# Shaping a nanobody against ribosomal protein L7Ae

The target is 50S ribosomal protein L7Ae, which recognizes kink-turns in RNA. The site combines helical surface with neighboring loops.

Target sequence: MMMDQSKIYEIIEIASQTGKIRKGVNETTKAIERGIAKIVIAAKNVEPKEIIMHLSPLCEEKNVPYIEVDSKEALGRAAGIKVATSSVAIIDFGQAEEKAKDLINFIKSKKE

Starting nanobody: DVQLVESGGGLVQPGGSLRLSCAASGRTSSIGTMGWFRQAPGKEREFIGAISWDSGITYYAVSEKGRFTISRDNSKNTLYLQMNSLRPEDTAVYYCAAREDGGRVDYPEDYDYWGQGTLVTVSS

On the target, the site includes a helical stretch from Y9 to T18 and a helix end and loop from R77 to K82. The binder reaches it mainly through its variable loops, CDR1, CDR2 and CDR3. Numbering is sequential along each chain, not an antibody scheme.

All structures and outcomes here are computed, not measured. Each round changes the best design so far, called the reference, and is compared with it.

## Round 1: D101E

The binder's D101, in CDR3, forms a salt bridge with target K82. Following D101E, predicted binding is enhanced, and this becomes the reference. E101 rests against target I81 and K82 and hydrogen-bonds to K82's backbone, while binder S30 gains a backbone hydrogen bond to K82. The extra methylene probably helps it reach along this loop.

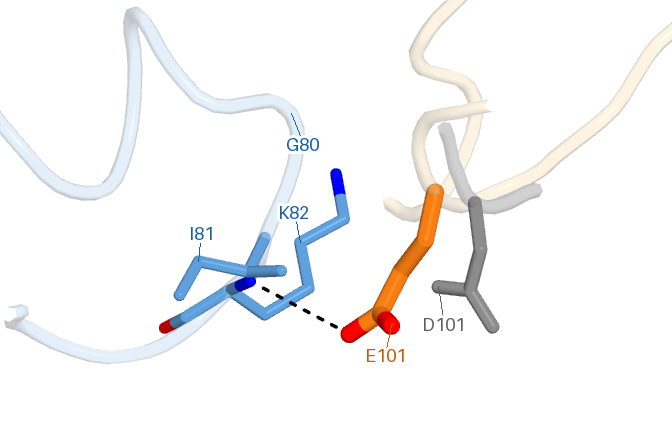
D101E beside target G80, I81 and K82, with the old side chain gray, the new one orange and target residues blue. Only one of the repeated predictions is pictured each time, with dashes for its possible hydrogen bonds; the text goes by what most predictions agree on, which may be fewer bonds.

## Round 2: D54R and R99K

D54 in CDR2 has no lasting target contact; R99 in CDR3 hydrogen-bonds to target Q17. Swapping in D54R and R99K is predicted to leave an about equally good binder, so the reference stays. K99 keeps the bond, and R54 bonds to target R77's backbone. New hydrogen bonds from binder Y60 and R104 may offset the contacts S30 and E101 lose with target K82.

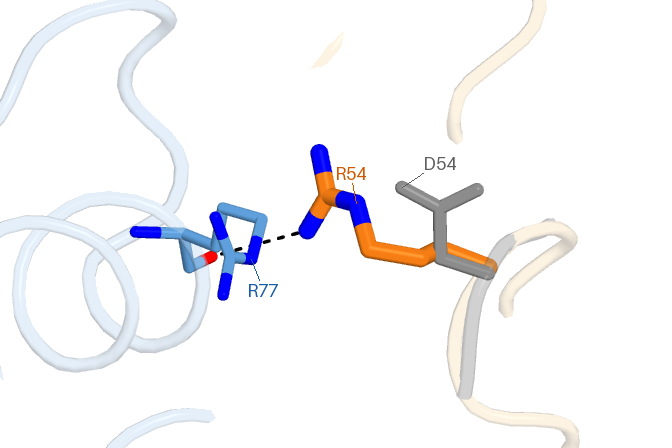
D54R beside target R77.

## Round 3: E101P and R104S

In CDR3, E101 contacts target I81 and K82, and R104 lies against target T18. Given E101P and R104S, the model expects greatly diminished binding. No reliable arrangement of the complex emerges. Proline may distort the loop, but this round cannot separate the changes.

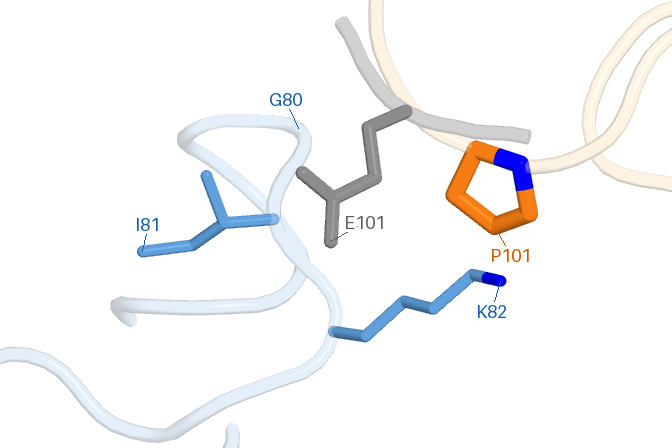
E101P with target G80, I81 and K82.

## Round 4: D54R

D54, which has no regular partner on the target, now changes alone. Following D54R, predicted binding is reduced. R54 only grazes target R77, while binder S30 and E101 lose their hydrogen bonds to target K82. A positive charge may sit poorly near R77.

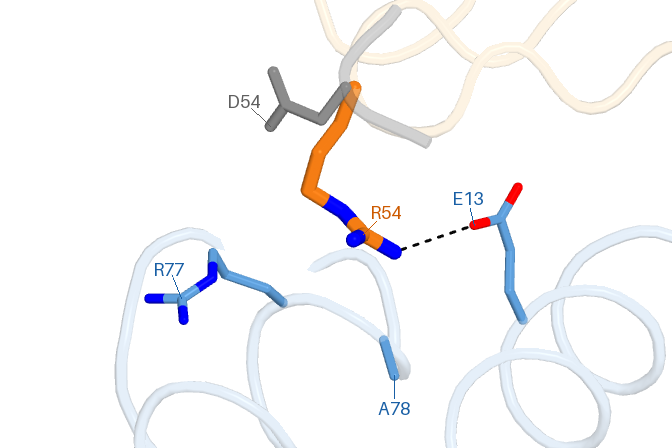
D54R with target E13, R77 and A78.

## Round 5: S52N and R99S

S52 in CDR2 hydrogen-bonds to target E13, and R99 to target Q17. Swapping in S52N and R99S is expected to leave a much weaker binder. The model cannot place it with confidence. Asparagine may crowd E13, or serine may fall short of Q17.

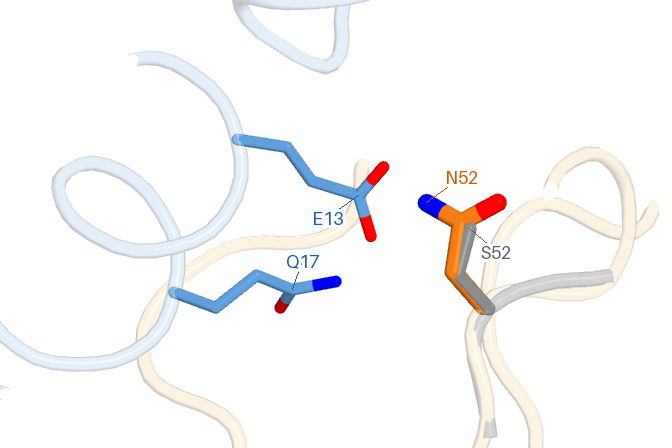
S52N laid onto the earlier design's pose, with target E13 and Q17.

## Round 6: S30D and R99E

S30 in CDR1 bonds through its backbone to target K82, and R99 bonds to target Q17. Given S30D and R99E, the model expects sharply diminished binding. The docking is uncertain, but added negative charge plausibly suits a helix bearing E10 and E13 poorly.

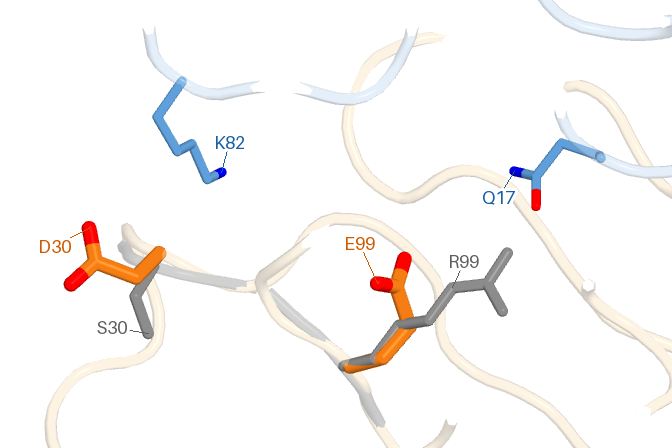
S30D and R99E overlaid on the earlier pose, with target Q17 and K82.

## Round 7: G103H and R104L

G103 in CDR3 brushes target S16 and Q17, while R104 rests on target T18. Following G103H and R104L, predicted binding is greatly reduced. There is no dependable structure to inspect. Histidine may crowd the turn, and leucine removes a positive charge.

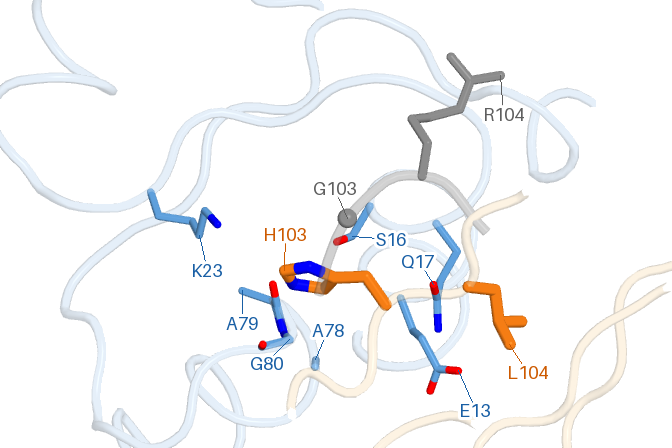
G103H and R104L on the earlier pose, with target residues including S16, Q17 and G80.

## Round 8: G103Y

Only G103, in light contact with target S16 and Q17, changes here. Swapping in G103Y leaves a far weaker binder in the prediction, with no settled placement. The loop probably needs glycine's small size or its unusual backbone angles.

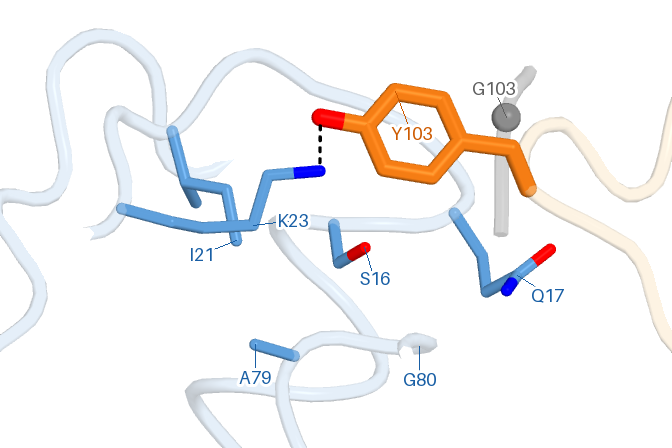
G103Y with target residues including S16, Q17, A79 and G80.

## Round 9: R104S

The binder's R104, lying against target T18, is shortened to serine. Given R104S, the model expects severely diminished binding. It finds no trustworthy pose, suggesting that arginine's length, charge or both matter more than its modest contact implies.

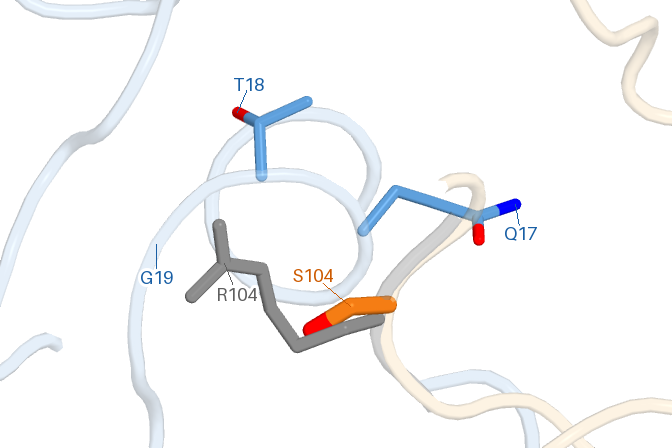
R104S on the earlier pose, with target Q17, T18 and G19.

## Round 10: G103D and V105P

G103 skims target S16 and Q17; V105, also in CDR3, nestles against Q17 and shares a backbone-to-backbone hydrogen bond with it. Following G103D and V105P, predicted binding drops steeply. The new contacts are unresolved. Proline cannot donate a backbone hydrogen bond, which may matter, though losing the glycine could suffice.

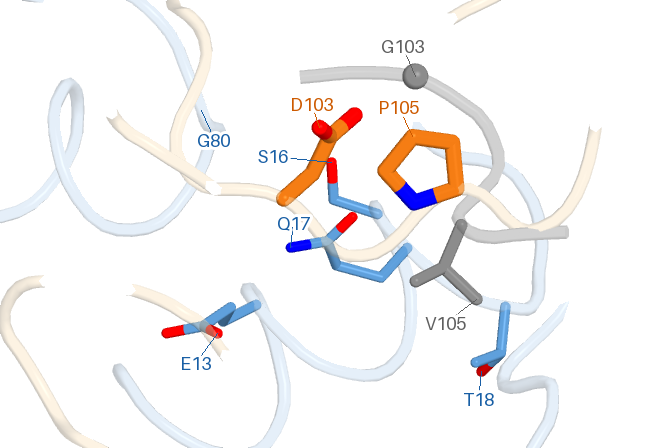
G103D and V105P on the earlier pose, with target residues including S16, Q17 and T18.

## Round 11: E100Q and R104Q

The backbone of E100 in CDR3 bonds to target K82, and R104 touches target T18. Swapping in E100Q and R104Q is predicted to leave a much weaker binder. No clear binding mode appears. Glutamine could retain a backbone bond, so suspicion falls more on losing R104.

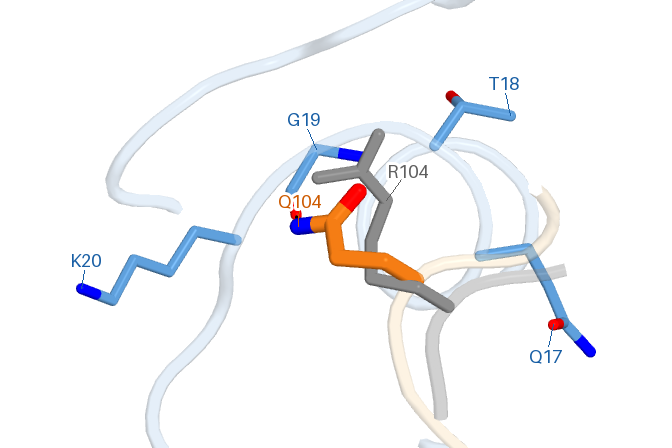
R104Q with target Q17, T18, G19 and K20.

## Round 12: G32P and E101S

G32 in CDR1 just reaches target K82, while E101 engages target I81 and K82. Given G32P and E101S, the model expects diminished binding. Neither new residue holds a target contact, and the backbone bonds from binder S30 to target K82 and binder G102 to target G80 disappear. The binder seems to slip from this loop.

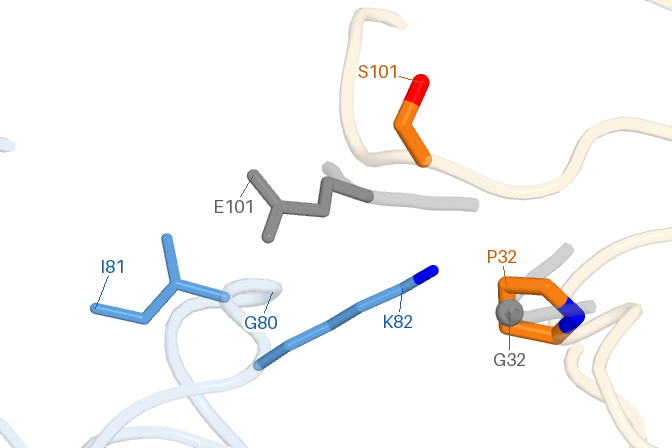
G32P and E101S with target G80, I81 and K82.

## Round 13: Y59S and E100Q

Y59 in CDR2 hydrogen-bonds to target E13 and covers I14, Q17 and T18; binder E100's backbone bonds to target K82. Following Y59S and E100Q, modelled binding is greatly reduced, and the binder's position becomes uncertain. Losing the ring that spans the helix is a likely cause, though it is not isolated.

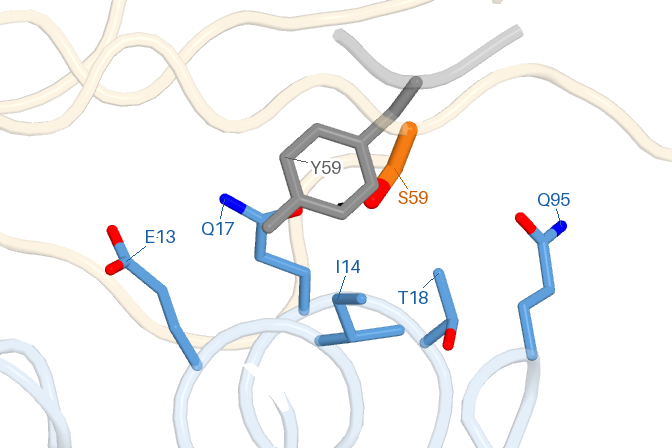
Y59S with target E13, I14, Q17, T18 and Q95.

## Round 14: S55R and G102Q

S55 in CDR2 hydrogen-bonds to target E13, and G102 in CDR3 pairs backbones with target G80. Swapping in S55R and G102Q is expected to leave a weaker binder. R55 meets target Y9 and forms a salt bridge with E13; Q102 adds hydrogen bonds to target S16 and Q17. However, binder S30 and E101 lose their bonds to target K82, and R104 leaves target T18, perhaps outweighing those gains.

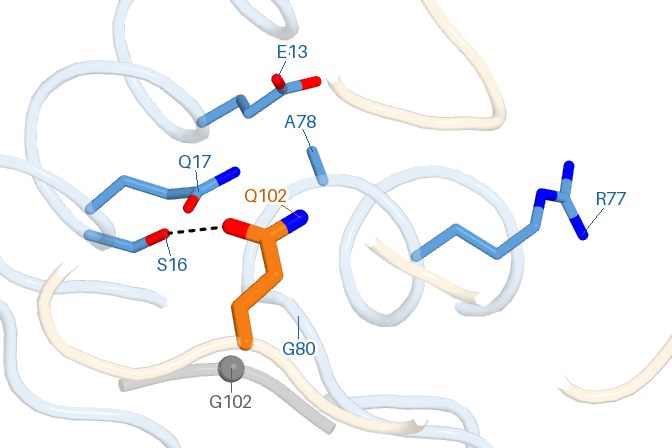
G102Q with target residues including S16, Q17 and G80.

## Round 15: R104Y

R104, resting on target T18, is exchanged for an aromatic residue. Given R104Y, the model expects greatly diminished binding and offers no convincing complex. A rigid, neutral ring apparently cannot replace a flexible, charged chain.

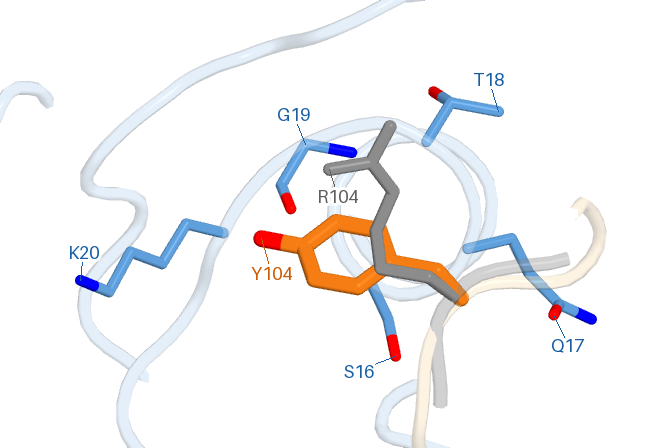
R104Y on the earlier pose, with target S16 through K20.

## Round 16: G32Y and R104S

G32 lightly touches target K82, and R104 contacts target T18. Following G32Y and R104S, predicted binding is reduced. Y32 lies against target E13, Q17, R77 and G80 and bonds to the backbones of R77 and A78. Binder S104 only grazes target Q17, Y59 switches its hydrogen bond from target E13 to Q17, and bonds to target K82 are lost. The setback is smaller than with R104S alone, so tyrosine may partly compensate.

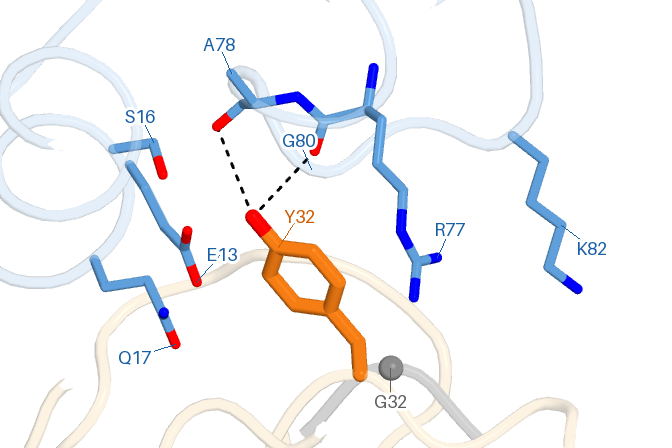
G32Y with target residues including E13, Q17, R77 and A78.

## Round 17: S29F and S55R

S29 in CDR1 makes no persistent target contact, while S55 hydrogen-bonds to target E13. Swapping in S29F and S55R is predicted to leave a stronger binder, which becomes the reference. R55 forms a salt bridge with E13 and leans on target Y9, and binder I57 gains contact with target I14. Charge pairing is a plausible explanation, but F29 could contribute indirectly despite having no stable target contact.

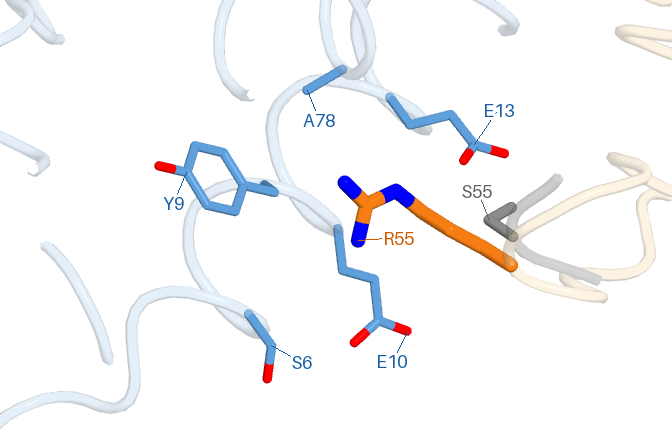
S55R with target residues including Y9, E10 and E13.

## Round 18: G102F and R104K

G102 shares a backbone hydrogen bond with target G80, and R104 sits against target T18. Given G102F and R104K, the model expects improved binding, and both enter the reference. F102 keeps the backbone bond and fits among target E13, S16, Q17, A78, A79 and G80. K104 stays positive and touches target T18 and G19. Filling the space between the helices may outweigh the loss of binder R99's bond to target Q17 and E101's contacts with target K82, although neither change is tested alone.

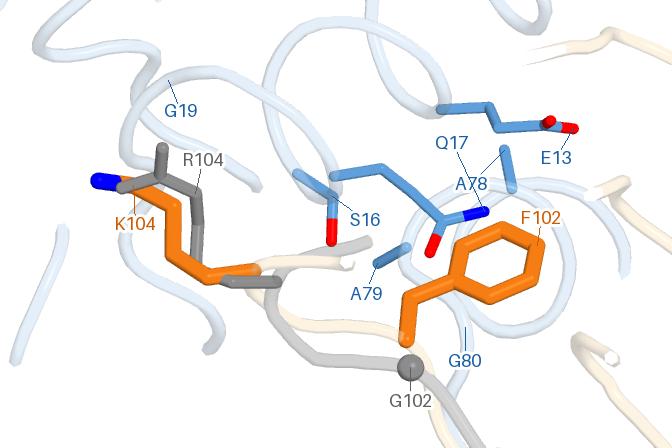
G102F and R104K with target residues including S16, Q17, G19, A79 and G80.

## Round 19: K104W

The binder's K104 lies along target T18 and G19. Following K104W, predicted binding is greatly reduced, so lysine stays. The variant has no reliable placement; as with tyrosine, a bulky neutral ring seems unsuited here.

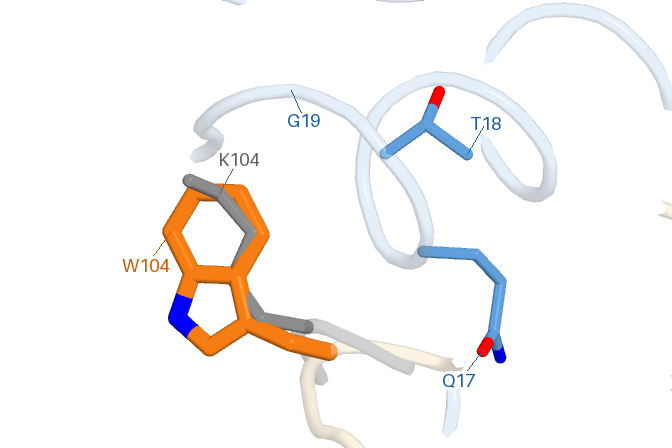
K104W on the earlier pose, with target Q17, T18 and G19.

## What this target wants from a binder

The best design comes from round 18 and carries S29F, S55R, D101E, G102F and R104K. It is predicted to bind far better than the start, with a confidently modelled interface.

Final sequence: DVQLVESGGGLVQPGGSLRLSCAASGRTFSIGTMGWFRQAPGKEREFIGAISWDRGITYYAVSEKGRFTISRDNSKNTLYLQMNSLRPEDTAVYYCAAREEFGKVDYPEDYDYWGQGTLVTVSS

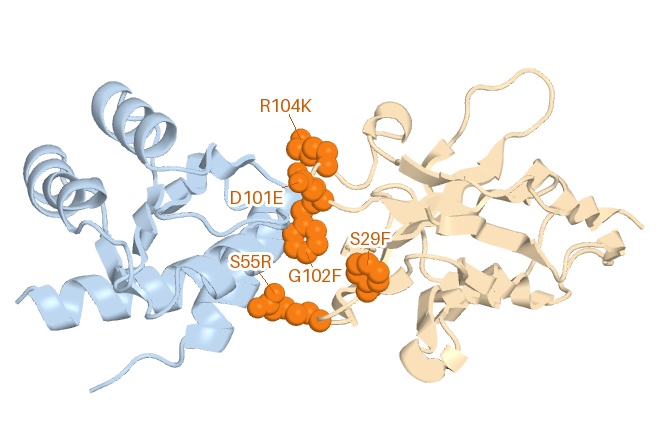
The final complex, with the target pale blue, the binder pale orange and side chains that differ from the start as orange spheres.

Along the target's first helix, the predictions favor polar partners for E13 and Q17, supported by packing. Binder S52, R55 and Y59 engage E13, while T33 and the V105 backbone bond to Q17. Binder I57 and the Y59 ring cover target I14.

At the target's G80 to K82 loop, they favor backbone hydrogen bonds from binder S30, E100 and F102, and glutamate over aspartate at 101. An aromatic ring at 102 can span both parts of the site, though its benefit, like that of R55, is seen only in a paired change. Binder position 103 appears to need glycine, and 104 a long, flexible, positive side chain.

The predictions disfavor serine or aromatics at 104, bulk at 103 and D54R alone. Paired changes also caution against prolines in the contacting loops, removing the Y59 ring and losing the positive charge at 99. New contacts are favored only when they outweigh what they displace.